The target is a phosphoglycerate mutase from an unclassified Parcubacteria group organism, possibly just one domain of it. Every structure and outcome here is computed by comparing modelled interfaces, and none is measured.

Target sequence: MSNIYIVRHGQVENPENIIYGSLPFPLSKKGKEAARKAGEYLKNKNIGFIISSPIKRTMETAQIINQEISGGALEIKADERLREIEWGKIFQGEKEKDLEKKYPKEWEEYKKHPSKFQFGENLNDLVQRMSAVLKSAIKDYPDKNILLVSHRAPISCLVLNLQNKDLDCMHGVEGENGSIWELEYSDGQFKVNGYWQS

Starting binder sequence: GREERRRALQAELAALAQRIWEIDLQLEEVVYGELADSEAREERGEGPTDEDEARAAGHKARAHELLDQQKAPEARALEVKDLLDKLSQ

Predicted complex (target, then binder):
């Protein structure tokens, strides 16, 4: 039996609310504090290994958590499959407040039917790459509790898939910055056990 | 042989990582430029000027260019990592 904890990165410094995708915005002070609190929560969870999206905000979050739980002693492995969803050229780099006005049809589809929205990748591919990381983590570290650090959309879609829910529900899934979904692996299956936020 | 192939793949992966890192540094310059411009606008207390909009568009265009440049090295790096894993089996 192994437990997997999946953290959404802390808040970034982004006063203009730009759709940041993979852009290397640093964590804000509030984002760093959220990561520290997540580390405090995880301190007693016997985390043995950390796998993070390679994006700056997720790596910074992983490093802060690592400092809290082990004094920086755990290995952090970057894994591209934990990256944020590809937004595509239309939304990437835009201010969020401008999207509804500039792209009203695309914005409505994104909000109401994200499974049909033309991201730079589709949501099923997102679920597949996130699921592959879970399988790899159990295979490579079979007797360890594992921390994954990722982004809102990949985490939301993975959780929905594990719960056999429609991916169109992704905007309703819990996912505050620094929050943690808790999974259990037993008998060849992953199960959602809980959700934590500070 | 197998060991020579492993070393060649490891060398390729290192070169790809260096190129990705160099592009990441340029992306950081773009982001920090946008953050600095945002701070300057806030200190003025005024709405965005035509110059502010031009600078923001420049940051966006440069970020897109750099992200496009990063796609091929990132894709190849994943392929190389998979090949290295297969050689370990």
């Amino acid at each position: 039996m192994s437990n997997i904890y999946i953290v959404r990165h802390g808040q970034v410094e982004n006063p203009e609310n730009i759709i940041y995708g993979s852009l290397p915005f640093p964590l804000s002070k509030k984002g760093k504090e959220a990561a520290r609190k997540a580390g405090e929560y995880l301190k007693n969870k016997n985390i043995g290994f950390i796998i993070s999206s390679p994006i700056k905000r997720t790596m910074e979050t992983a490093q802060i958590i690592n400092q809290e739980i082990s004094g920086g002693a755990l290995e952090i492995k970057a894994d591209e499959r934990l990256r944020e969803i590809e937004w595509g050229k239309i939304f990437q780099g835009e201010k969020e407040k401008d999207l509804e006005k500039k792209y009203p049809k695309e914005w409505e589809e994104y909000k109401k039917h994200p499974s049909k929205f033309q991201f730079g990748e589709n949501l099923n591919d997102l679920v597949q790459r996130m699921s592959a990381v879970l399988k790899s983590a159990i295979k490579d570290y079979p007797d360890k509790n594992i921390l994954l650090v990722s982004h809102r959309a990949p985490i939301s879609c993975l959780v929905l898939n594990l719960q056999n829910k429609d991916l169109d529900c992704m905007h309703g899934v819990e996912g505050e910055n620094g929050s943690i979904w808790e999974l259990e692996y037993s008998d060849g299956q992953f199960k959602v056990n809980g959700y934590w936020q500070s | 042989g197998r060991e020579e192939r492993r070393r060649a793949l490891q060398a390729e992966l290192a070169a790809l990582a260096q190129r990705i890192w160099e592009i990441d540094l340029q992306l950081e310059e773009v982001v920090y430029g946008e953050l600095a411009d945002s701070e300057a606008r806030e200190e003025r207390g005024e709405g965005p000027t035509d110059e502010d909009e031009a600078r923001a568009a420049g940051h966006k265009a440069r970020a897109h260019e750099l992200l496009d440049q990063q796609k091929a090295p990132e894709a190849r790096a994943l392929e190389v990592k998979d090949l290295l894993d297969k050689l370990s089996q």

The 89-residue minibinder lays two helices against a site made largely of loops. On the first helix, L27, V31, Y32 and L35 cover the target's P24, F25 and P26, with L35 also reaching E13 and P15. Binder E28 and R41 form salt bridges with target K56 and E16. On the second helix, K60 pairs with target E94, H64 and L67 lie against target Q92, and E74 pairs with target R83. This design is the first running best.

Q: Binder E34 rests on target I18, close to the like charge of target E16. What does E34R do?

A: It gives a better predicted binder and becomes the running best. The arginine still touches I18, forms a salt bridge with E16 and hydrogen-bonds to the backbone of target G93, while binder S38 lets go of E16. Replacing repulsion with attraction probably explains the gain.

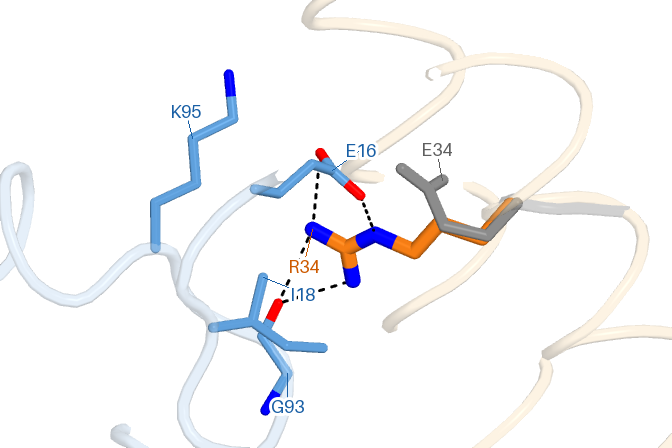
E34R near target E16, I18 and G93, with the old side chain gray, the new one orange and target residues blue. Only one of the repeated predictions is pictured each time, with dashes for its possible hydrogen bonds; the text follows the consensus of the predictions, so the two can differ.

Q: Binder V31 sits on target P24 and F25, and L35 on target E13, P15, F25 and P26. How does V31T + L35D fare?

A: It falls far behind in the prediction, with no reliable placement on the target. Covering proline and phenylalanine rings with polar groups is probably costly, and the aspartate may repel E13, but the two effects cannot be separated.

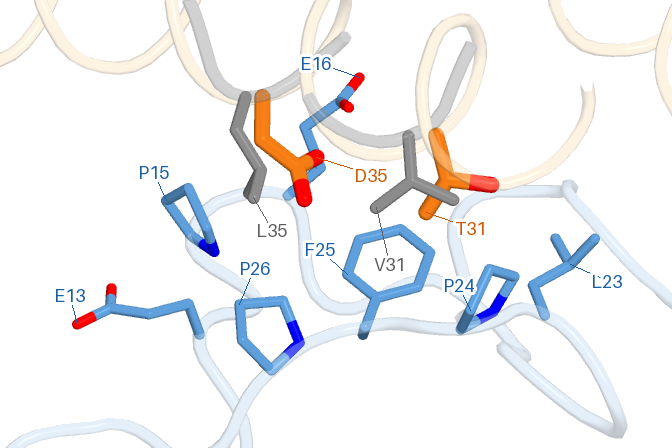
V31T + L35D laid onto the earlier pose, beside target P15, P24, F25 and P26.

Q: Binder E42 only grazes target P15. What happens with E42K?

A: The edit is predicted to be tolerated, with no real change, and is not kept. The lysine finds no lasting partner, so the charge here seems to matter little.

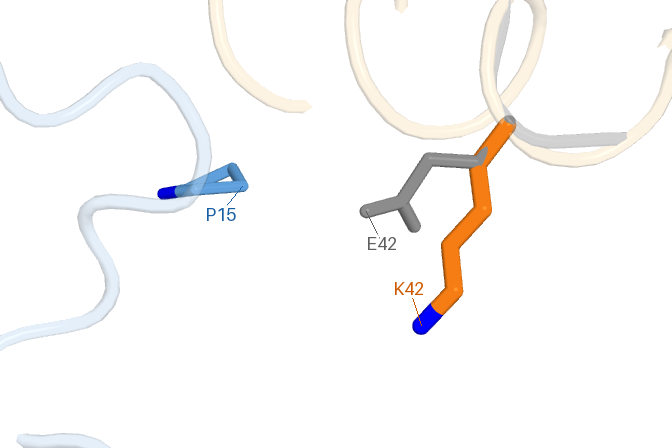
E42K beside target P15.

Q: Binder Y32 leans on target P26, which L35 also covers along with E13, P15 and F25. What about Y32F + L35H?

A: This is a much poorer predicted binder, and its position on the target is uncertain. Phenylalanine keeps the ring but drops the hydroxyl, while histidine brings polarity to a greasy spot. Either could contribute.

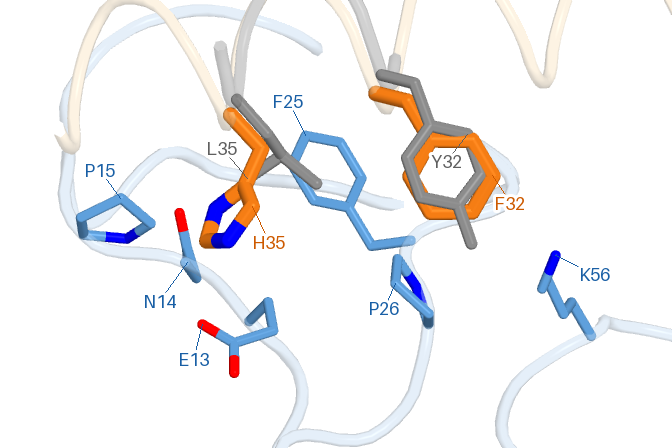
Y32F + L35H laid onto the earlier pose, near target P15, F25 and P26.

Q: Binder K60 forms a salt bridge with target E94 and hydrogen-bonds to the backbone of target K89 and I90. What follows from K60E?

A: The design comes out behind in the prediction. The glutamate still lies against target G93 and E94, but the salt bridge and backbone bonds are gone. Putting one acid beside another is the likely cost.

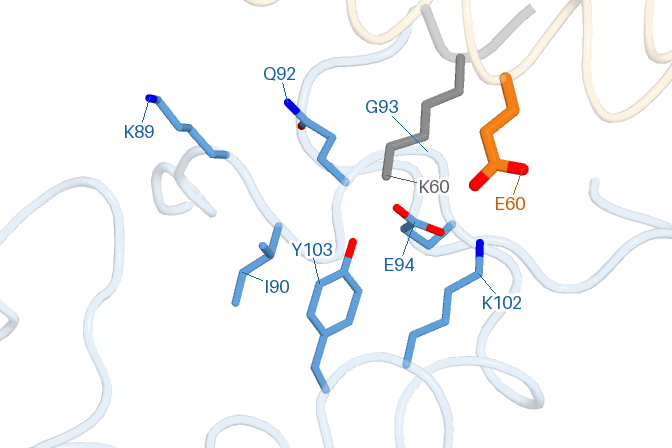
K60E with target K89, I90, G93 and E94.

Q: Binder Y32 and L35 share target P26, and L35 extends to E13, P15 and F25. How does Y32H + L35H compare?

A: The pair is predicted to be damaging. H32 has no stable contact, and H35 keeps only P15, which suggests that histidines cover this nonpolar patch poorly. The contacts do not explain why the loss is smaller than with Y32F + L35H.

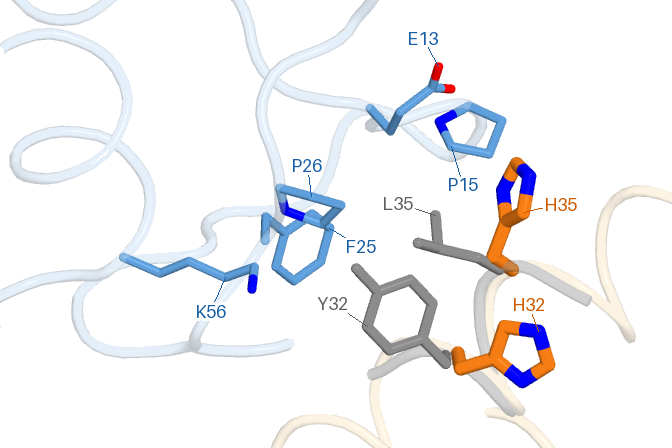
Y32H + L35H near target P15, F25 and P26.

Q: In the running best, binder E53 pairs with target K95 near D98, and L67 brushes target S22, L23 and Q92. What does E53Y + L67N do?

A: Predicted binding drops sharply, and no convincing pose emerges. One edit removes a salt bridge and the other makes a nonpolar position polar. Asparagine also suits helices poorly, but the cause remains open.

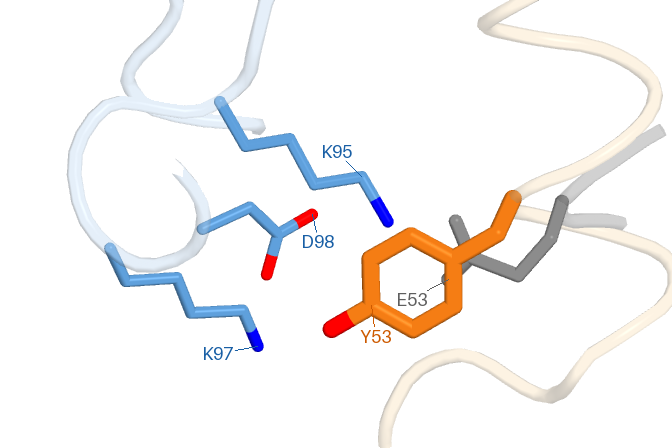
E53Y laid onto the earlier pose, near target K95, K97 and D98.

Q: Binder L35 spans target E13, P15, F25 and P26. What is the effect of L35Q alone?

A: It is predicted to be very damaging. Glutamine gains a hydrogen bond to the backbone of E13 but gives up all of leucine's packing. This single edit suggests that nonpolar cover is worth far more here than one polar bond.

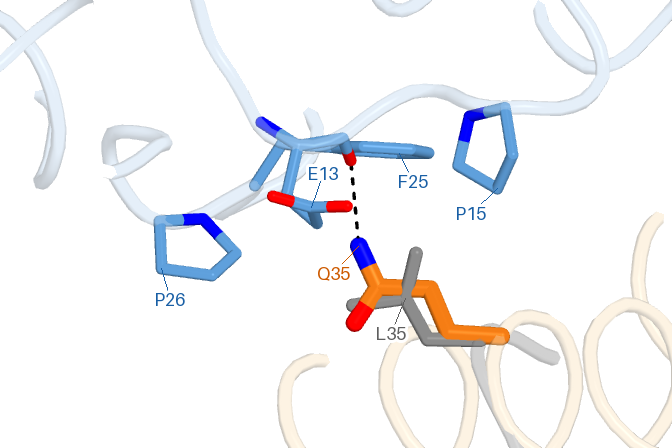
L35Q with target E13, P15, F25 and P26.

Q: Binder R34 engages target E16, I18 and G93, and D68 pairs with target K89. Where does R34Y + D68A land?

A: It lands behind the running best in the prediction. Tyrosine lies on target I18 and F25, and alanine has no consistent contact. Both salt bridges disappear, as does the one between binder E53 and target K95, and the new packing apparently cannot compensate.

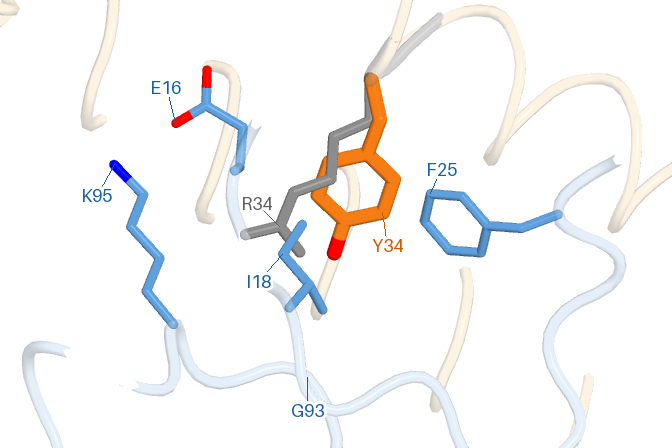
R34Y among target E16, I18, F25 and G93.

Q: Binder E28 touches target P24 and pairs with target K56, while R34 pairs with target E16. How does E28D + R34K fare?

A: The result is a far poorer predicted binder with no dependable pose. Both charges survive, but aspartate is shorter than glutamate and lysine offers fewer hydrogen bonds than arginine. Reach or geometry may matter, though neither edit can be singled out.

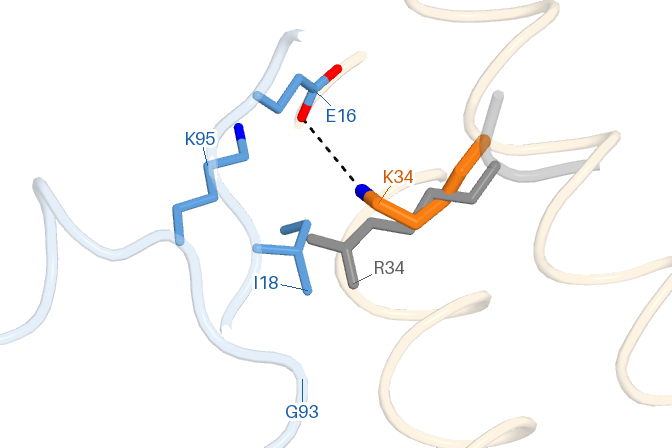
R34K near target E16, I18 and G93.

Q: Binder A56 makes only glancing contact with target E16. What comes of A56N?

A: It comes out behind in the prediction, even though asparagine hydrogen-bonds to E16. The contacts do not account for this, although alanine's greater preference for helices might.

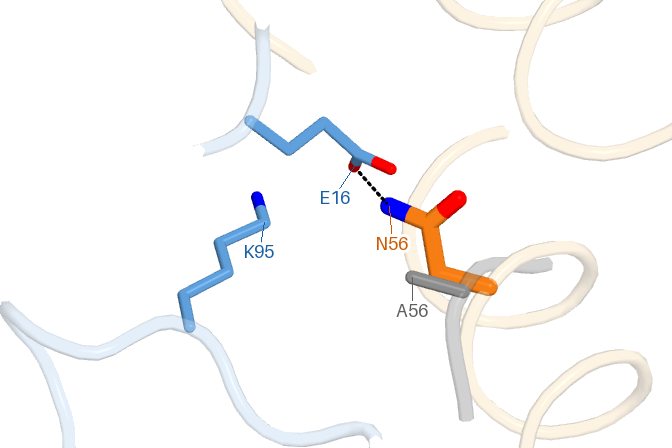
A56N near target E16 and K95.

Q: Binder E42 grazes target P15, and binder K81 has no regular partner. What does E42K + K81Y do?

A: The pair is predicted to be advantageous and makes the new running best. K42 stays free, while Y81 settles against target D79 and R81. Binder I20 also gains contact with target E80, and binder D24 pairs with target R83. Since E42K alone made no difference, the tyrosine probably deserves the credit, its broad ring supplying packing that lysine did not.

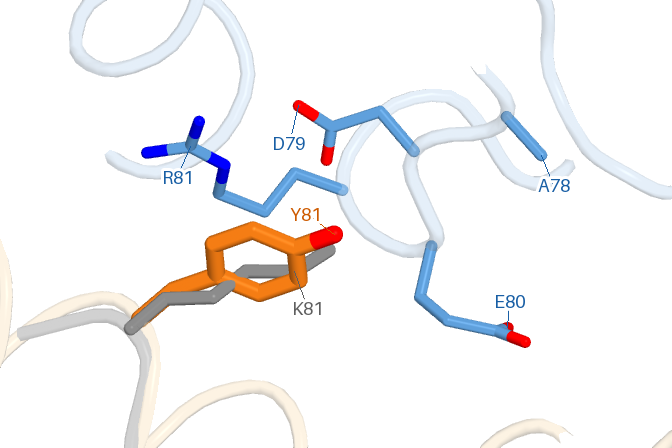
K81Y near target D79, E80 and R81, with the old binder laid onto the new pose.

Q: Binder Y32 rests on target P26, and S38 skims target P15 and E16. What about Y32L + S38N?

A: This design is a poorer predicted binder. N38 lies against E16, but L32 loses hold of P26, and binder E28 slips off target P24. Losing an aromatic ring against proline is a plausible cause, though the asparagine may share the blame.

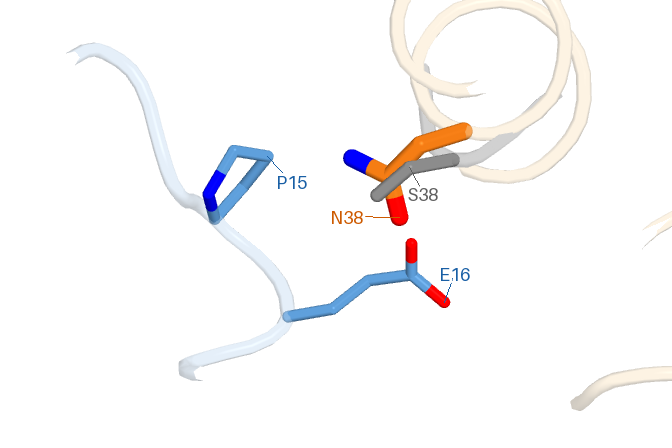
S38N beside target P15 and E16.

Q: Binder R34 contacts target E16, I18 and G93, and E74 pairs with target R83 close to the acidic E80 and E86. How does R34M + E74K compare?

A: It comes out ahead in the prediction and takes over as the running best. K74 pairs with E86 and still lies against R83, despite their like charges. M34 only brushes target F25, while binder S38 and R41 now bond with E16. Lysine may suit the two nearby acids, and position 34 may not need a positive charge when neighbours serve E16, but neither edit is tested alone.

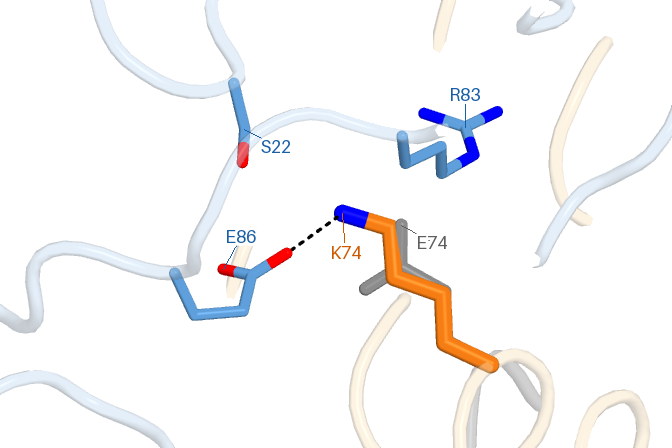
E74K with target S22, R83 and E86.

Q: Binder V31 covers target P24 and F25, and L67 touches target Q92. What happens with V31I + L67V?

A: The prediction is essentially level, so the running best stays. I31 adds target L23, whereas V67 only skims Q92 and nearby residues. Both positions remain nonpolar, and a small gain and loss may cancel.

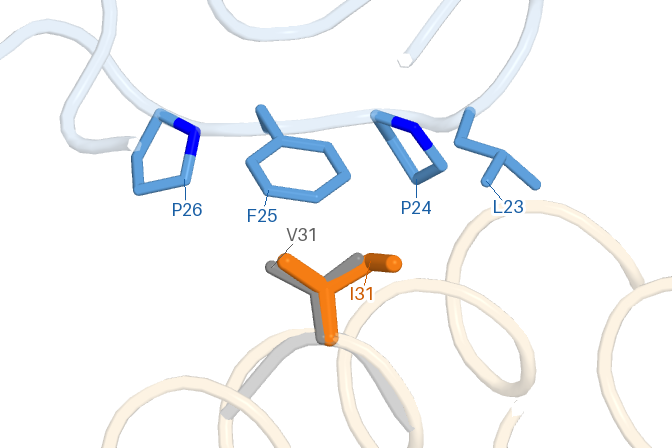
V31I against target L23, P24 and F25.

Q: Binder L35 now touches target E13, P15 and P26, and Y81 touches target D79 and R81. What does L35F + Y81H do?

A: The pair is predicted to be tolerated, without a gain, and is not carried forward. F35 keeps leucine's contacts and adds F25, while H81 keeps only target R81. This fits a need for nonpolar bulk at 35 and suggests that a smaller ring can serve at 81.

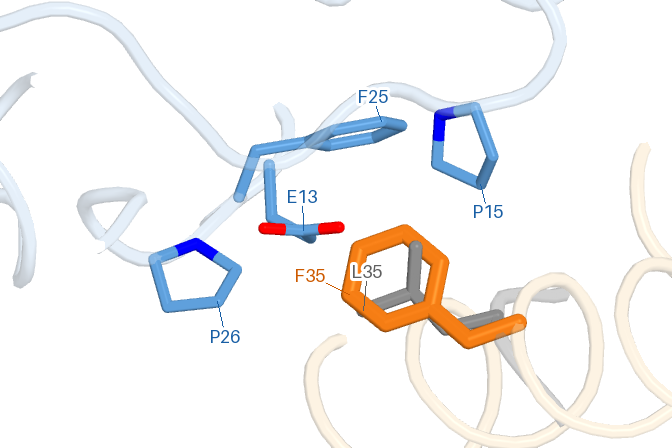
L35F with target E13, P15, F25 and P26.

Q: Binder L27 sits on target P24, and L67 on target Q92. How does L27F + L67M fare?

A: It draws level in the prediction and is set aside. F27 adds target L23 and M67 adds target G88 and K89, while binder H64 trades its backbone bond from Q92 to K89. Extra contacts bring no evident benefit, perhaps because the leucines already cover enough.

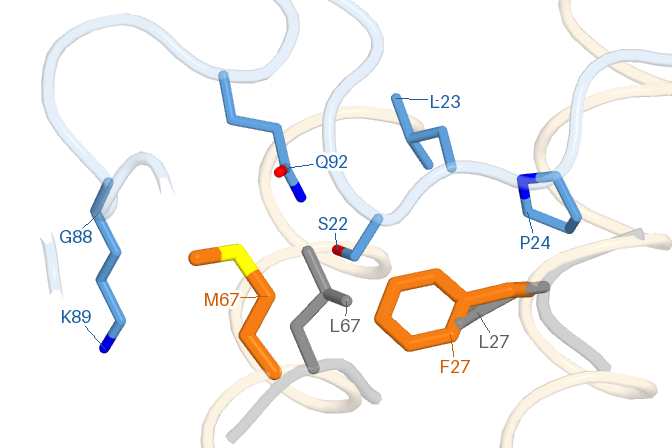
L27F + L67M near target L23, P24, K89 and Q92.

Q: Binder L27 touches target P24, and L78 lies against target R81 and R129. What follows from L27M + L78I?

A: Predicted binding hardly moves, and the edits are not kept. M27 retains P24, and I78 retains R81 but loses R129. Both positions appear to accept similar nonpolar side chains.

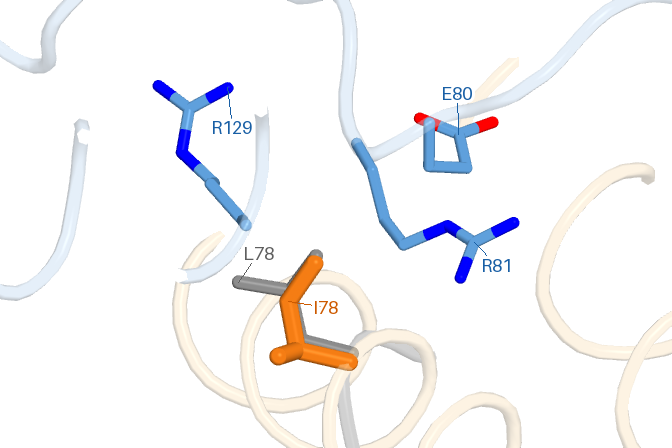
L78I near target E80, R81 and R129.

The overall best design carries E34M + E42K + E74K + K81Y, with position 34 passing through arginine on the way. It is a far better predicted binder than the start, and its interface is modelled with confidence.

Final binder sequence: GREERRRALQAELAALAQRIWEIDLQLEEVVYGMLADSEARKERGEGPTDEDEARAAGHKARAHELLDQQKAPKARALEVYDLLDKLSQ

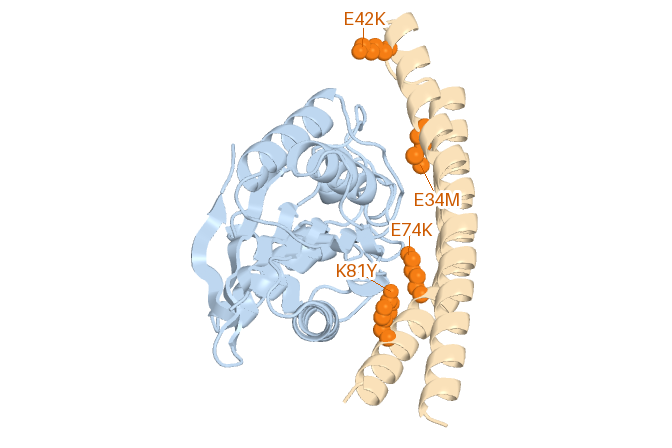
The whole final complex, with the target pale blue, the binder pale orange and side chains that differ from the start as orange spheres.

The predictions favor nonpolar cover over the target's P15, P24, F25 and P26. Binder position 35 has the clearest need: leucine or phenylalanine serves, while every design with a polar residue there loses ground. Positions 27 and 31 accept several hydrophobic side chains, as do 67 and 78 on the second helix. Tyrosine is worth keeping at 32, although it is only ever changed alongside another edit.

Around that patch, the predictions favor an aromatic ring at binder 81 against target R81, and lysine at binder 60 facing target E94. The best design also pairs binder D24, E28, R41, D68 and K74 with target R83, K56, E16, K89 and E86, respectively. Arginine at binder 34, or methionine there together with K74, is preferred to the starting glutamate, while the charge at 42 matters little.

The things to avoid, on these predictions, are acids facing target E16 or E94, polar groups on the nonpolar patch, and giving up good packing or a helix-friendly alanine for a single hydrogen bond.